Q: The target is PqqA binding protein 2 from Pseudomonas putida.

Target sequence: MNLIDRQQALALGRGLRLDWEPRKACHVLLYAGGIIELNASAGWVLELLDGHSTVATVIDRLAQRFPNVPGLEEDVLAFLEVARAKSWIE

Starting minibinder: GKTLAELISELKASKGKYTEEQAEEVMEAAIEKIRRGELTVSEAQMLLFLLFAKDKERFREYAERLRRQ

A model of the two together, with the target as the first chain:
Amino acid sequence: MNLIDRQQALALGRGLRLDWEPRKACHVLLYAGGIIELNASAGWVLELLDGHSTVATVIDRLAQRFPNVPGLEEDVLAFLEVARAKSWIE
Amino acid sequence: GKTLAELISELKASKGKYTEEQAEEVMEAAIEKIRRGELTVSEAQMLLFLLFAKDKERFREYAERLRRQ
């Protein structure tokens, strides 16, 4: 399945944690094999994935925070598809 | 000139194979909107991330240029 349903809820992939690294002022994605430093935008999207909020709700929250970004909804969906393919989210 | 939205549309019409010039045009248009107060730096960072996340080197360069705005 290559498309994310807007009515589904997403969470970080099994065995992954999103954390804040104060020394680098960035989010990090922790997994068994190491740490991935996230740019600010990836952190802003991933921190909204709580396993309960629907994708539609997550997109609405991002659109409220970033009201002047053209094509935000389509691009967030595309990012979530890539993140799912990388097993960053489920 | 073309708007930021038009440049993004053209970049996407390349079916994911945009040129260096197309990417630079989007970056320059975003910076111009920041200078006019029509786009925040955070909004530009989100936009460029969503468009260029797969090109980590270009995204890093562009993110640094945005911080200087």

A: All structures and binding effects discussed here are predicted by computation, not measured.

Q: What happens with L to F at position 50 and F to Y at position 59 of the binder?

A: The variant ranks about the same, so the starting design remains the parent. In binder helix 3, F50 keeps leucine's contacts with target D75 and V76 and adds L72. In helix 4, either ring at 59 rests on target N39. Elsewhere, the binder gains contacts with target W44 and F66, but its L47 leaves target V69.

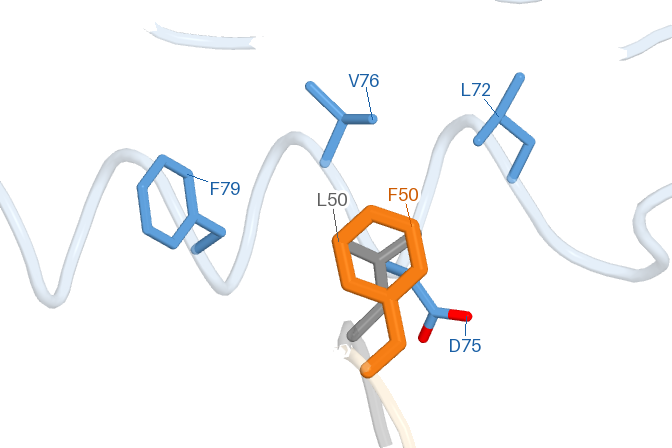
L to F at position 50, with the old side chain gray, the new one orange, and target L72, D75, V76 and F79 blue. Only one of the repeated predictions is pictured each time, with dashes for its possible hydrogen bonds; the discussion ignores those that don't recur across predictions.

Q: And F to Y at position 59 alone?

A: It is expected neither to help nor to hurt, and is set aside. The ring still lies against target N39, its added hydroxyl making no new bond, while binder L50 loses touch with target V76.

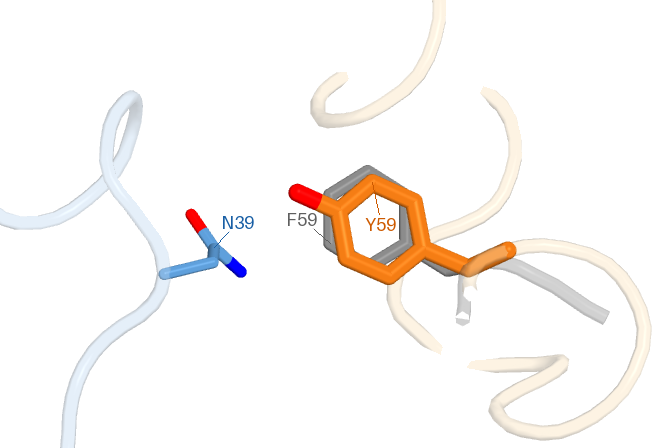
F to Y at position 59, beside target N39.

Q: What about S to D at position 42 with F to Y at position 59?

A: This ranks slightly better and becomes the parent. In helix 3, serine only grazes target W44 and F66, whereas aspartate settles against W44. Since the tyrosine swap alone makes little difference, D42 probably supplies the gain, at least alongside Y59.

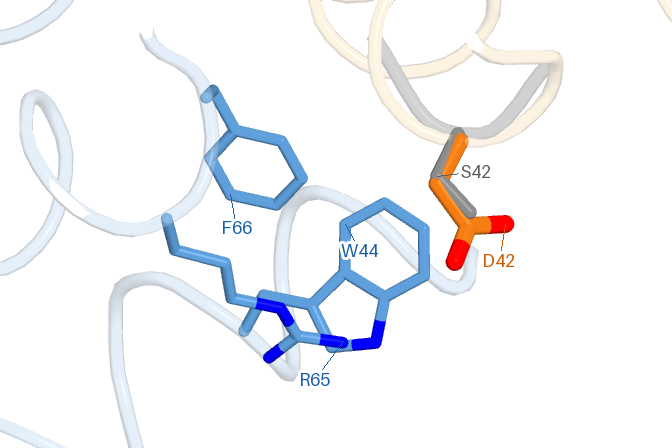
S to D at position 42, with target W44, R65 and F66.

Q: How about K to R at position 12, K to N at position 17 and F to G at position 49?

A: By the model, this variant is far more likely to bind, and all three swaps carry forward. In helix 1, R12 keeps lysine's salt bridge to target D75, adds one to E74, and hydrogen-bonds to the backbone of P70 and G71, as arginine's broad charged tip allows. Position 17 has no lasting target contact either way.

In helix 3, G49 gives up the ring's packing against target N39, S41, A42 and F79 for a backbone hydrogen bond to N39. Binder M46 now reaches target L62 and L72, and the backbone bond to target S41 shifts from binder Q45 to L50. Removing the ring may let the helix sit closer, but no single swap can be credited.

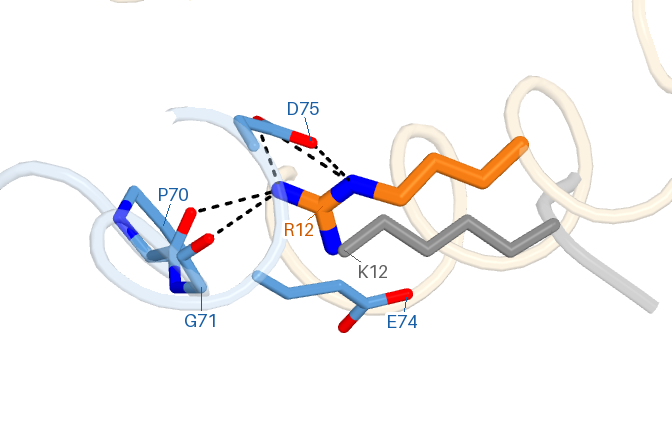
K to R at position 12, with target P70, G71, E74 and D75.

Q: What comes of I to M at position 8, E to Y at position 43 and Y to L at position 59?

A: They rank far worse and are dropped. In the parent, I8 touches target P70, Y59 touches target N39, and E43 lies along target F66, N68 and V69, hydrogen-bonding to N68. The variant cannot be placed reliably on the target, so its contacts cannot show which swap matters.

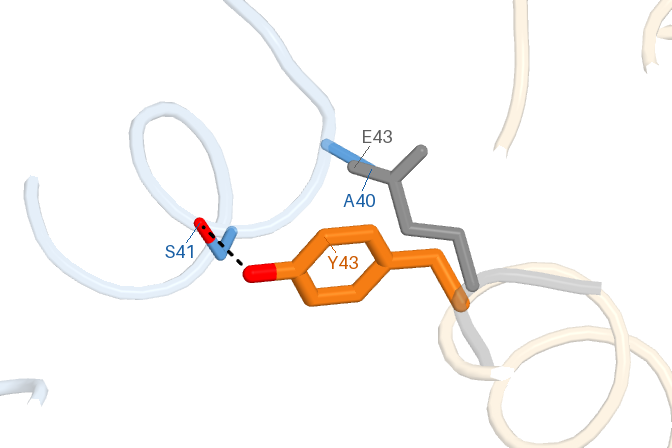
E to Y at position 43, with the old binder overlaid on the new pose and target A40 and S41 drawn.

Q: And E to L at position 43 by itself?

A: This is expected to hurt greatly, so E43 stays. Again no dependable binding arrangement emerges. Leucine's side chain cannot make glutamate's hydrogen bonds to the side chain and backbone of target N68, which suggests those bonds anchor helix 3 to the target loop.

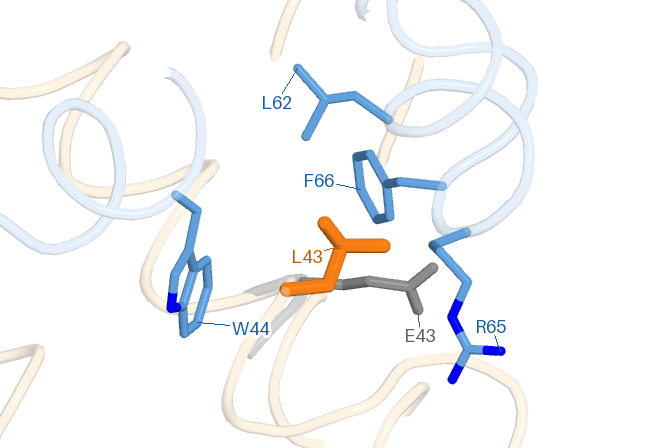
E to L at position 43, with the old binder overlaid on the new pose and target W44, L62, R65 and F66 drawn.

Q: What does Q to E at position 45 do?

A: The ranking hardly moves, and the parent stands. Both similarly sized side chains lean from helix 3 onto target W44, and the added charge finds no partner.

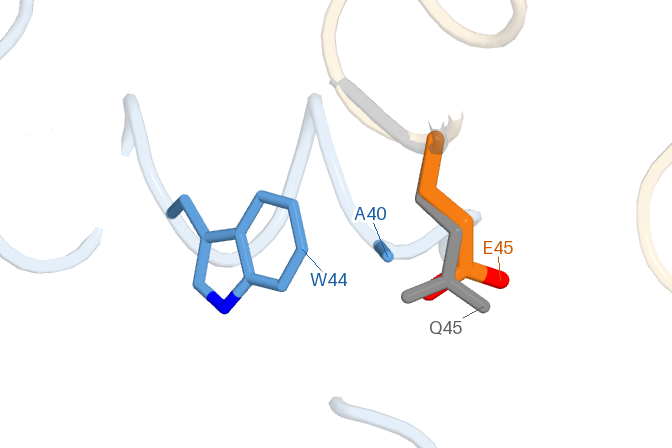
Q to E at position 45, near target A40 and W44.

Q: And Q to L at position 45?

A: That ranks better and is kept. The partner is still target W44, but nonpolar leucine probably suits its broad aromatic surface more than glutamine or glutamate does.

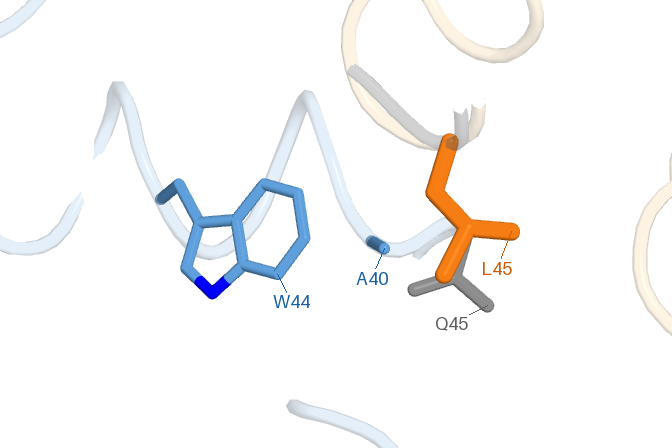
Q to L at position 45, near target A40 and W44.

Q: How does I to Y at position 8 fare?

A: It is about as likely to bind, by the model, so I8 stays. From helix 1, tyrosine keeps the contact with target P70 and hydrogen-bonds to D75. However, binder R12 loses its bond to target P70 and binder L50 leaves target F79, perhaps cancelling the gain.

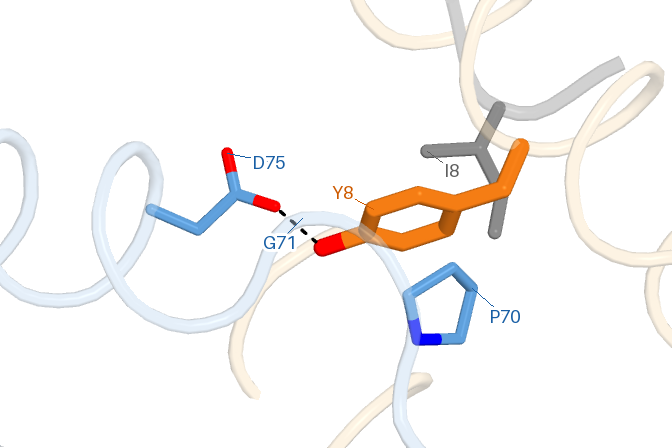
I to Y at position 8, with target P70, G71 and D75.

Q: What about R to N at position 12?

A: It ranks about level and is not adopted. Arginine's salt bridges to target E74 and D75 and its bonds to the loop backbone give way to a hydrogen bond with D75. That richer network appears dispensable here.

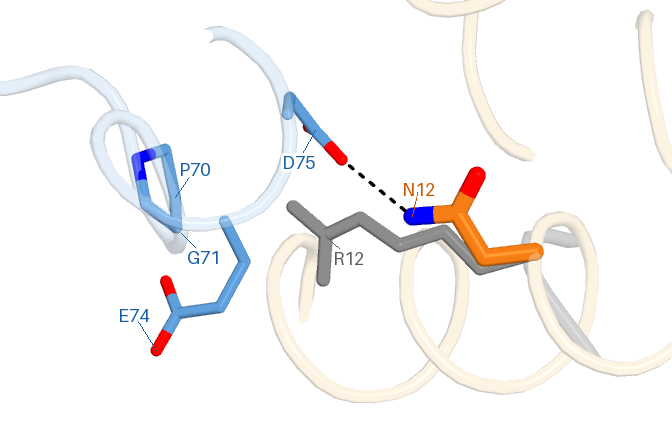
R to N at position 12, with target P70, G71, E74 and D75.

Q: What does L to F at position 50 do in this parent?

A: It is expected to help, and carries forward. Leucine touches target S41, D75 and F79; the larger ring also reaches nonpolar V45, L72 and V76, though binder R12 loses its bridge to target E74. The earlier variant containing this swap shows no gain, so the benefit may depend on neighbors such as binder G49.

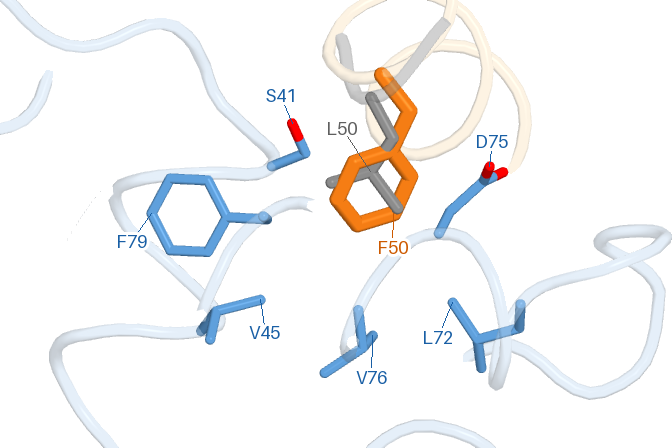
L to F at position 50, among target S41, V45, L72, D75, V76 and F79.

Q: And D to E at position 42?

A: No real change in binding is expected, and D42 remains. The longer side chain keeps target W44, reaches F66 and forms a salt bridge with R65. Possibly offsetting this, binder I8 and L47 lose packing, and F50 loses its backbone bond to target S41.

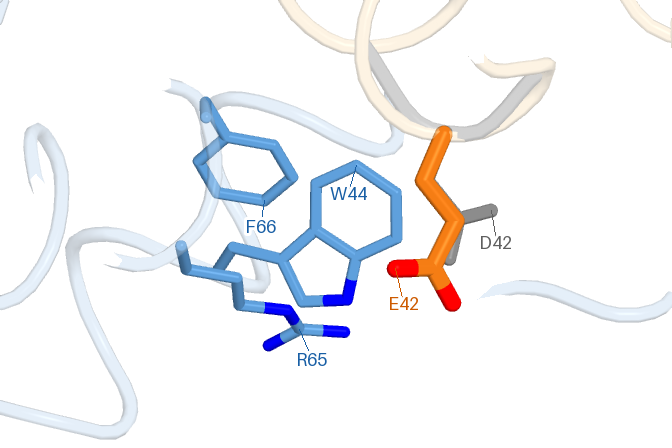
D to E at position 42, with target W44, R65 and F66.

Q: How about R to M at position 12, D to Y at position 42 and F to Y at position 50?

A: The model finds this far less likely to bind, so the parent is unchanged. No trustworthy placement emerges. Methionine cannot form a salt bridge with target D75, tyrosine at 42 might crowd target W44, and a hydroxyl at 50 might be buried among nonpolar residues. These possibilities cannot be separated.

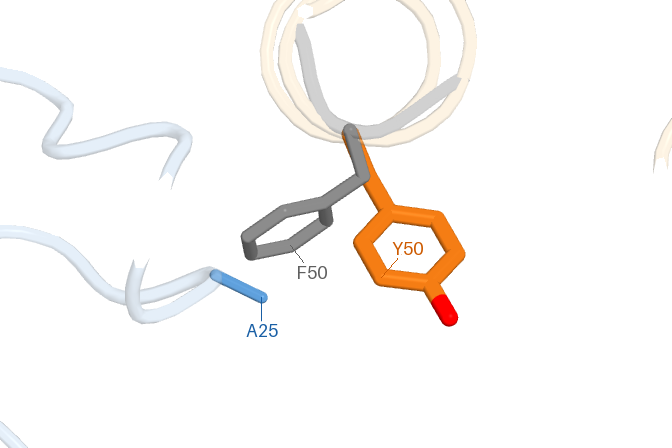
F to Y at position 50, with the old binder overlaid on the new pose and target A25 drawn.

Q: What follows from F to A at position 50?

A: The variant ranks about the same, and F50 is retained. Of the ring's partners, alanine keeps only target D75, and binder M46 loses target L62. The contacts do not explain why phenylalanine outranks leucine yet ties with alanine.

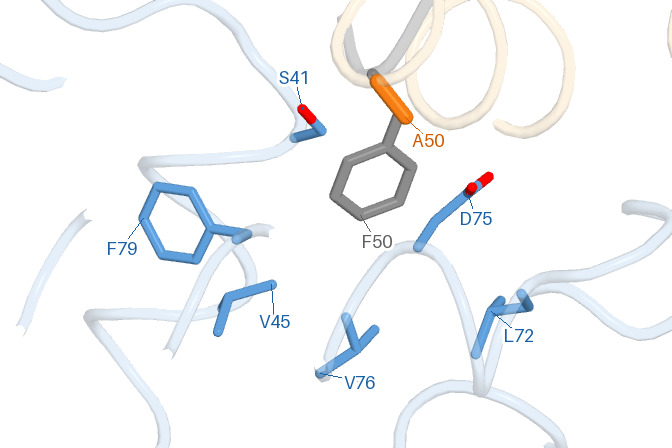
F to A at position 50, among target S41, V45, L72, D75, V76 and F79.

Q: And I to A at position 8?

A: This ranks better and becomes the parent. Alanine gives up isoleucine's contact with target P70, but binder L4 and L47 now meet that proline, and binder R12 lies against target D75. The smaller side chain may let its neighbors close in.

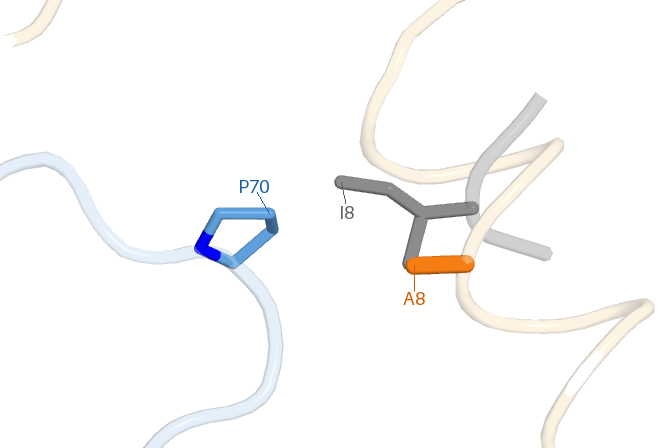
I to A at position 8, beside target P70.

Q: What about R to K at position 58?

A: It is expected to make little difference, so R58 stays. This helix 4 swap preserves the charge, and neither residue holds a contact with the target.

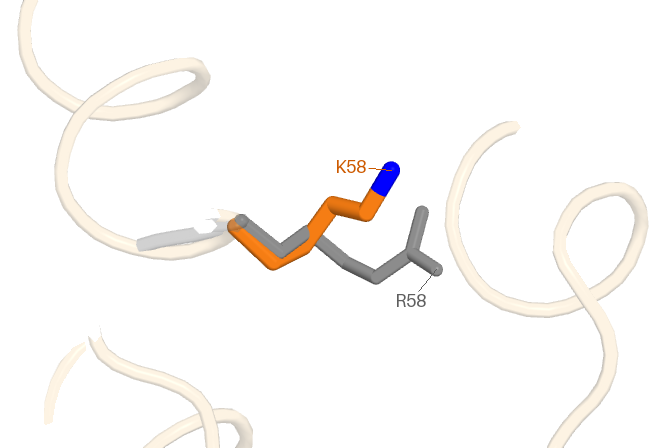
R to K at position 58, with no target residue near enough to draw.

Q: Which design ranks best overall?

A: The one carrying A8, R12, N17, D42, L45, G49, F50 and Y59. It ranks far better than the start, with a confidently predicted interface.

Its sequence: GKTLAELASELRASKGNYTEEQAEEVMEAAIEKIRRGELTVDEALMLLGFLFAKDKERYREYAERLRRQ

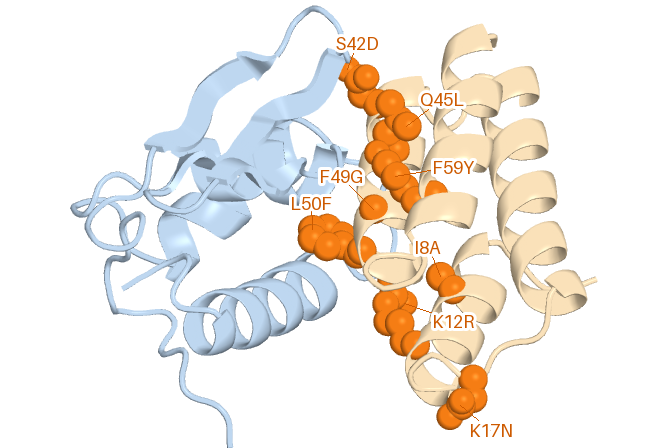
The whole final complex, with the target pale blue, the binder pale orange, and side chains that differ from the start as orange spheres.

Q: What does this target want from a binder?

A: The predictions favor an interface built on binder helix 3. Glutamate at 43 bonds to target N68, methionine at 46 lies among target W44, L62, F66, V69 and L72, and leucine at 45 and an acidic residue at 42 cover target W44. Glycine at 49 fits beside target N39, though its benefit is never isolated. At 50, phenylalanine can outrank leucine, but alanine does about as well.

Around target P70, the predictions favor a small residue at binder position 8, with leucines at 4 and 47 supplying the packing. Either arginine or asparagine at 12 can engage target D75. They argue against replacing E43 with a nonpolar residue, and against combining methionine at 12 with tyrosines at 42 and 50. Extra contacts alone do not reliably improve predicted binding, since gains at one position often come with losses at another.